Designing a nanobody against a Syntrophaceae cofactor biosynthesis protein

The target is a dinitrogenase iron-molybdenum cofactor biosynthesis domain-containing protein from unclassified Syntrophaceae, possibly just one domain of it.

Target sequence: MRRIAVCQLAGRIAPLYDTTPEFVVFSIDDKGRVLERWTLNVGSMTSAEQTAMLGQLGVELVICGGAKQECQCHLREHNIRFIDNVIGNVEDAVARCLEGNLRSGEVIN

Starting nanobody: QVQLQESGGGLVQPGGSLRLSCAASGSISRINLMGWYRQPPGKQREWVATIFRNGATFYADSVKGRFAISRDNAKNTVYLQMNDLKPEDTAVYYCNAQKGSSESWGQGTQVTVSS

A model of the two together, with the target as the first chain:
Amino acid sequence: MRRIAVCQLAGRIAPLYDTTPEFVVFSIDDKGRVLERWTLNVGSMTSAEQTAMLGQLGVELVICGGAKQECQCHLREHNIRFIDNVIGNVEDAVARCLEGNLRSGEVIN
Amino acid sequence: QVQLQESGGGLVQPGGSLRLSCAASGSISRINLMGWYRQPPGKQREWVATIFRNGATFYADSVKGRFAISRDNAKNTVYLQMNDLKPEDTAVYYCNAQKGSSESWGQGTQVTVSS
């Protein structure tokens, strides 16, 4: 089982990892099917706390609008990859990601 | 929508213990995460602890080793065992439940740690 987290603000991909109020977490099987989709509220956590929680949940990838350099370092420390500068719908970003077609800087309608 | 009611707050001396309860109006067995937050006097609400449906637990650094979150699906209740309480733990404690995109909060219970 693989886990992907997408920063979310008001139903869209959040602009900043550092201040995101929540993640949408997707649990994905070996065949690329979404087994679970749920929301993780992190608005009251520090950036370090939210990253540690994602690491313990086994999140391998974060999709977001952007992240400060310190947060990028924290993600790397937990072996979490990230795709940044993504704008658009959370579900569409995950779908493209599962197809191997999501890249940093992509605008998704 | 799940309704939540906290109980177990009170006044306690430093070093003391309290157990908070969060009773849900419905089954919690399928709720992805439940947790505790607190709002100290004059400060913003802060995260305390989370328990996932699979039983995994997570804690804020300020409470690790002192607090323990647990759940009892038969009673539809989540607990926060608070040990070695400090004046800094003084706050209104809120229970939270997140199911899918839905979020529910309780009304809160006051915890005061004072000599």

The site spans a strand (target E36 to N41), a loop (S44, M45) and a helical face (E49, A52, M53, Q56, L57). Numbering is sequential along each chain, not an antibody scheme, and residues belong to the binder unless marked as the target's. Every structure and binding effect here is computed, not measured. Each round modifies the incumbent, the best design so far, beginning with a nanobody that has no reliable modelled pose.

1. With N32H in CDR1, predicted binding goes up. A defined pose appears, in which H32 hydrogen-bonds to target E36 and packs against target E36 and W38. The imidazole ring plausibly suits this spot by offering both a polar group and a flat surface. This variant becomes the incumbent.

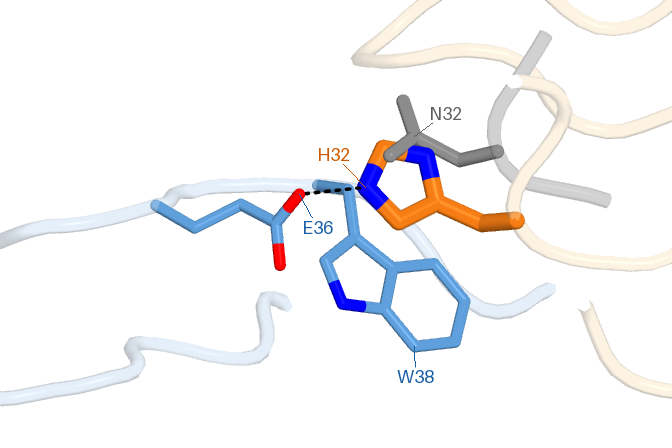
N32H beside target E36 and W38, with the old side chain gray, the new one orange and target residues blue. Throughout, dashed lines are the polar contacts of just the one model drawn; the discussion ignores those that don't recur across predictions.

2. G100L in CDR3 is a large predicted loss for binding. G100 makes a backbone-to-backbone hydrogen bond with target T39, and with leucine the model no longer settles on a pose. Leucine may disturb this pairing with the strand.

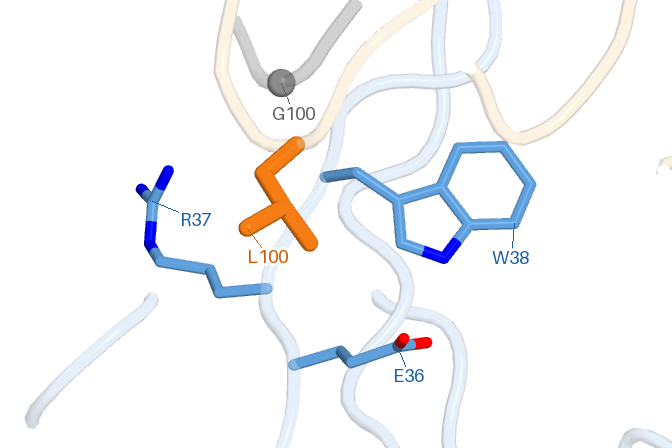
G100L near target E36, R37 and W38.

3. After G100L and S101G, the binder is expected to show a large loss in affinity. The incumbent holds target T39 through G100 and target R37 through a hydrogen bond from S101, whereas the variant has no dependable pose. A flexible glycine next door does not rescue the leucine.

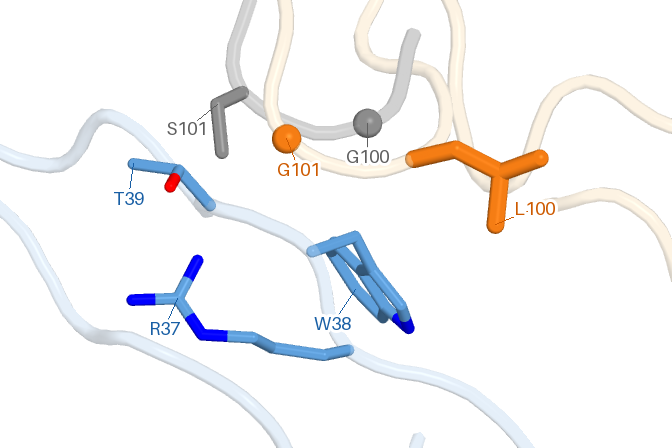
G100L and S101G near target R37, W38 and T39.

4. Against the incumbent, the F52K variant loses heavily on predicted affinity. F52 in CDR2 rests on target M53, Q56 and L57, and with lysine the pose becomes uncertain. Burying a charge on this largely nonpolar patch is probably costly.

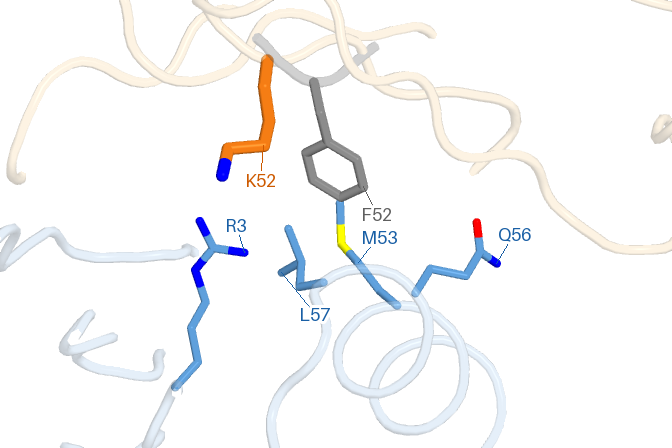
F52K with target R3, M53, Q56 and L57.

5. Changing R53N, F58Y and Q98I together makes the modelled hold much looser. In the incumbent, R53 forms a salt bridge with target E36, F58 packs on target A52 and M53, and Q98 grazes target T39, L40 and N41. No clear pose survives, and the blame cannot be divided.

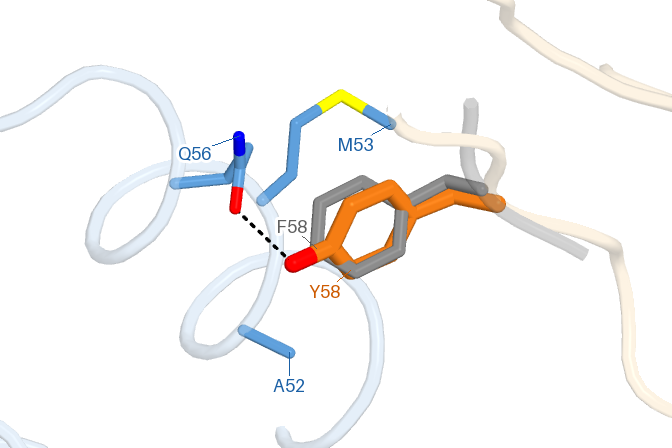
F58Y near target A52, M53 and Q56.

6. The variant with T50I and F58Y is a worse predicted binder than the incumbent. T50 and F58 both lie against target M53, and the new pair yields no trustworthy pose. Each substitution adds bulk, so crowding is possible, but neither is tested alone.

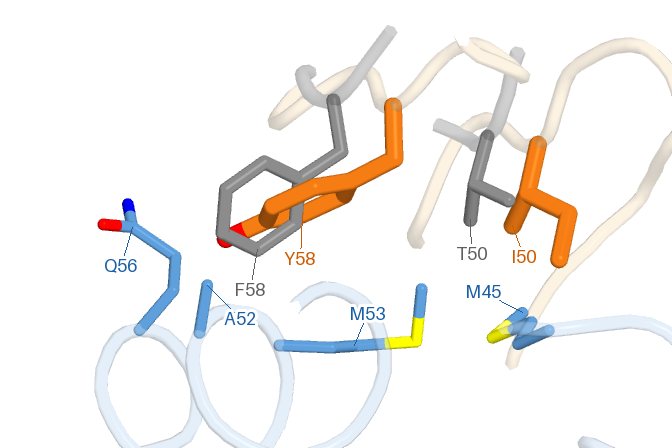
T50I and F58Y around target M45, A52, M53 and Q56.

7. With L33Q, predicted binding stays about level. Position 33 trades packing on target W38 for target L40, which F52 also reaches. Meanwhile Y37, S101 and E103 lose contacts with target S44, R37 and N41 respectively, and D61 nears the like-charged target E49. Leucine seems dispensable here, but the incumbent stays.

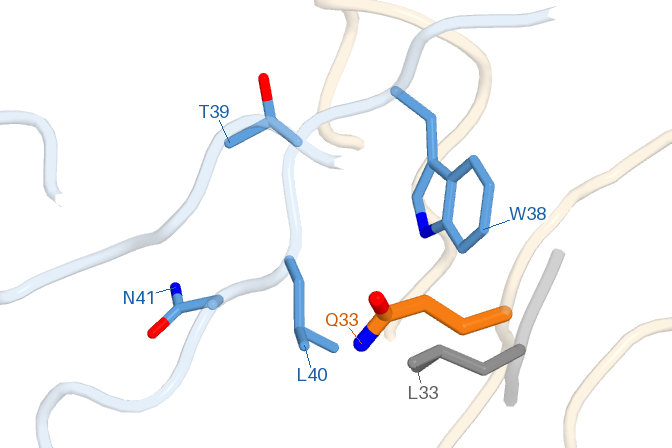
L33Q beside target W38, T39, L40 and N41.

8. H32M with G100Y is a large loss for computed binding. The substitutions replace the residues that hydrogen-bond to target E36 and T39, and no firm pose remains. Methionine cannot reproduce histidine's hydrogen bond, though the tyrosine may also contribute.

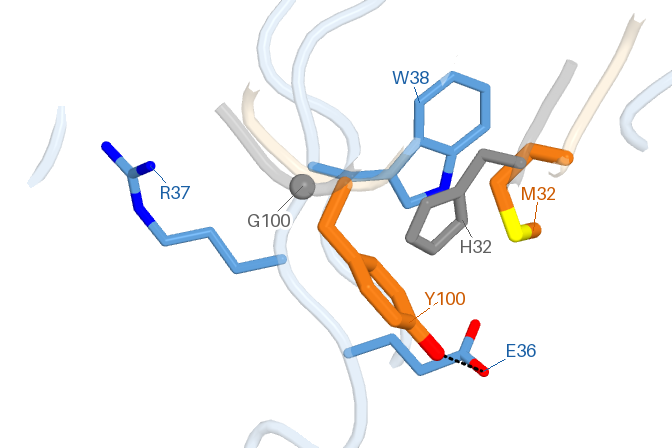
H32M and G100Y near target E36, R37 and W38.

9. After A56I, the binder shows roughly the incumbent's predicted affinity. Alanine and isoleucine alike only brush target Q56, so the extra carbons apparently find little to cover. Alanine is retained.

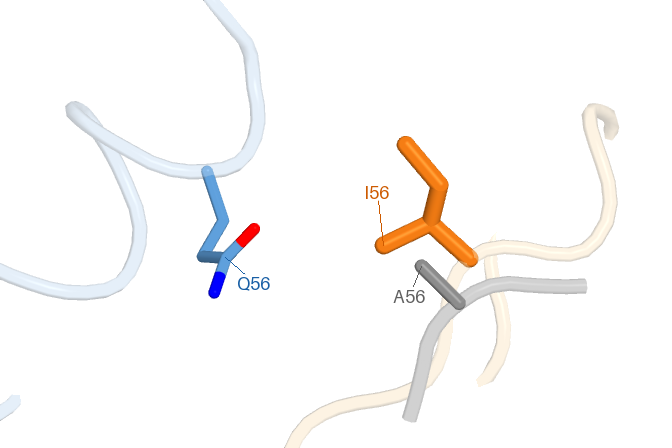
A56I next to target Q56.

10. The variant combining L33I, S101R and E103Y loses on predicted affinity. Previously L33 packs on target W38, while S101 and E103 hydrogen-bond to target R37 and N41; now the pose is unresolved. Arginine might repel target R37, but that effect is not isolated.

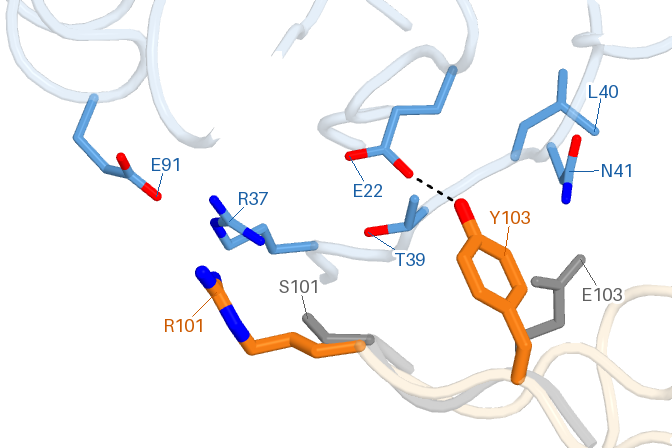
S101R and E103Y with target E22, R37, T39, L40, N41 and E91.

11. Changing R53S and S101E loosens the modelled hold. E101 upgrades a hydrogen bond with target R37 to a salt bridge with packing, but S53 gives up the bridge to target E36. E103 also stops packing on target N41, and D61 gains a backbone hydrogen bond to target E49 while approaching its like charge. A new salt bridge does not guarantee a net gain.

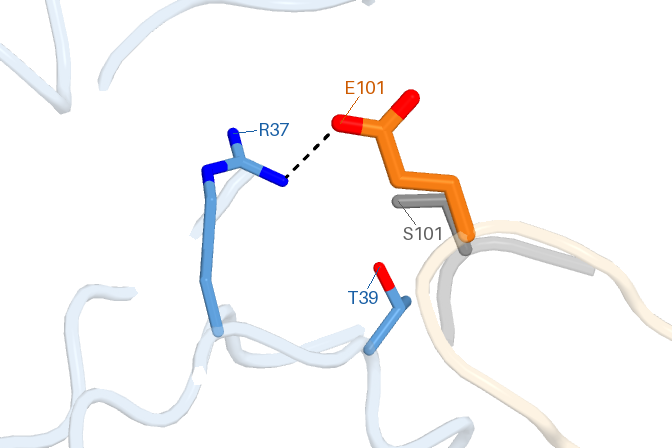
S101E beside target R37 and T39.

12. The F58L variant is a better predicted binder than the incumbent and replaces it. Leucine keeps the packing on target A52 and M53 and adds target Q56, perhaps fitting the helix better than a rigid ring. L33 reaches target L57, and framework W47 and D61 gain backbone hydrogen bonds with target S44 and E49. The improvement comes despite losing the R53 salt bridge, the G100 bond to target T39 and Y37 packing on target S44.

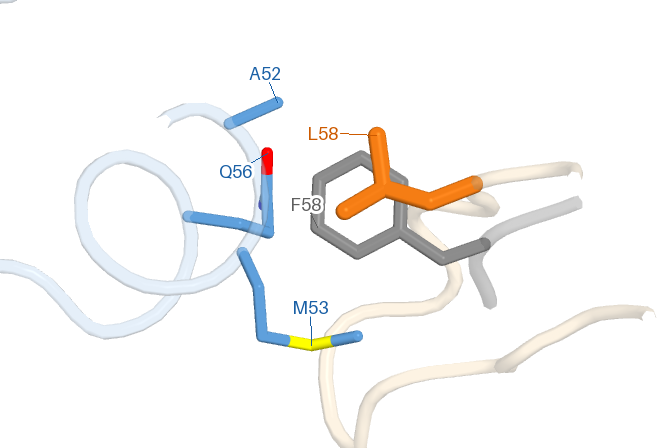
F58L against target A52, M53 and Q56.

13. With G100Y alone, predicted binding goes down. In this incumbent G100 only skims target E36 and W38, whereas tyrosine packs on target E36 and hydrogen-bonds to it. These added contacts do not explain the decline.

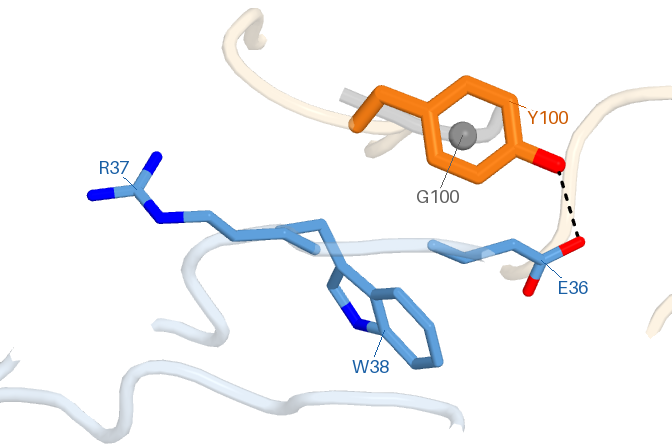
G100Y near target E36, R37 and W38.

14. L33I with L58I is a large predicted loss for binding. I33 keeps target L57 but loses target W38, and I58 keeps target A52 and M53 but loses target Q56. Q98 shifts from target W38 to L40. Branching nearer the backbone may fit poorly at either position.

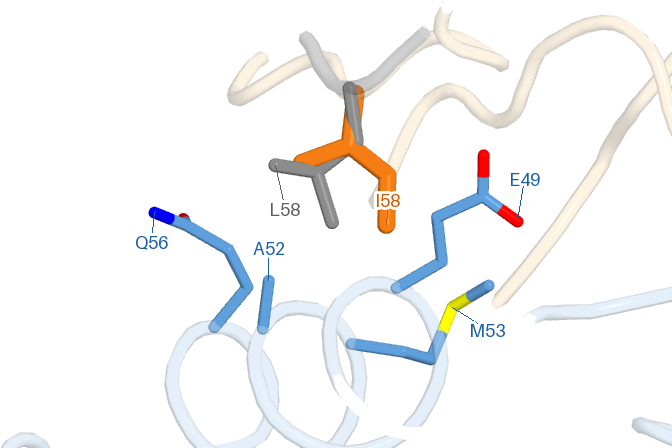
L58I with target E49, A52, M53 and Q56.

15. After H32F, N54T and L58F, expected affinity falls sharply and the pose cannot be placed. In the incumbent, H32 lightly touches target R3 and E36, N54 has no stable contact, and L58 sits on the target helix. Undoing round 12 probably hurts, though the other substitutions may too.

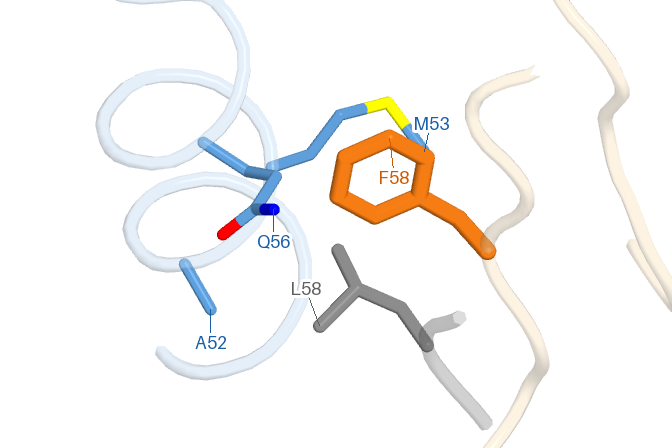
L58F near target A52, M53 and Q56.

16. The variant with F52L, G100Y and E103Q wins on predicted affinity and becomes the incumbent. L52 keeps target Q56 and L57 but leaves M53, Y100 restores backbone pairing with target T39, and Q103 packs on target N41, where E103 had no steady partner. R53 regains its salt bridge, Q98 moves from target W38 to N41, and L33 leaves target L57. Since G100Y alone is unfavorable, its effect probably depends on its companions, or they outweigh it.

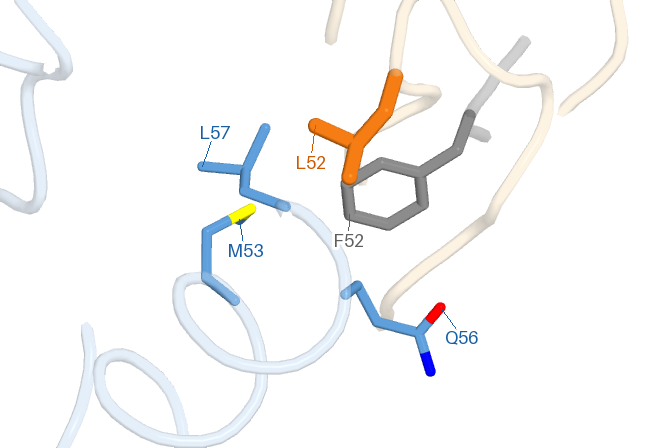
F52L against target M53, Q56 and L57.

17. Changing L33A and S102A makes the modelled hold much tighter, and both are kept. A33 still packs on target W38, while position 102 lacks a lasting contact before and after. Q98 leaves target N41 to pack on target W38 and T39 and hydrogen-bond to the T39 backbone. A smaller residue 33 may make room for this, but the two substitutions are not separated.

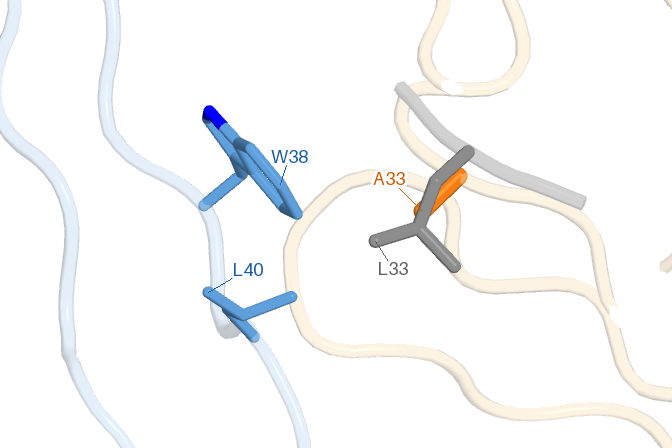
L33A beside target W38 and L40.

The best design is that of round 17, carrying N32H, L33A, F52L, F58L, G100Y, S102A and E103Q. It has a confidently modelled interface and is predicted to bind far better than the start.

Final sequence: QVQLQESGGGLVQPGGSLRLSCAASGSISRIHAMGWYRQPPGKQREWVATILRNGATLYADSVKGRFAISRDNAKNTVYLQMNDLKPEDTAVYYCNAQKYSAQSWGQGTQVTVSS

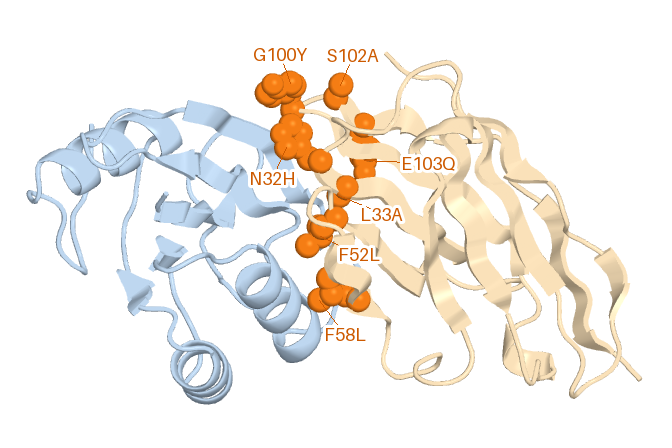
The final complex, with the target pale blue, the binder pale orange and side chains that differ from the start as orange spheres.

Along the target strand, the predictions favor polar partners and close packing. H32 hydrogen-bonds to target E36 and R53 pairs with its charge, while H32, a small A33 and Q98 cover target W38. Q98 and Y100 hydrogen-bond to the target T39 backbone, and Q103 to target N41.

On the target helix, they favor moderate nonpolar side chains: L52 and L58 together cover target A52, M53, Q56 and L57, supported by T50 and framework W47. The evidence is firmest for H32 and L58, each a predicted gain on its own.

The predictions argue against lysine at 52, leucine at 100 and tyrosine at 100 introduced alone, and extra bulk at 56 brings no clear benefit. Isoleucine at 33, 50 or 58 and tyrosine at 58 appear only in losing combinations, which calls for caution without establishing individual blame.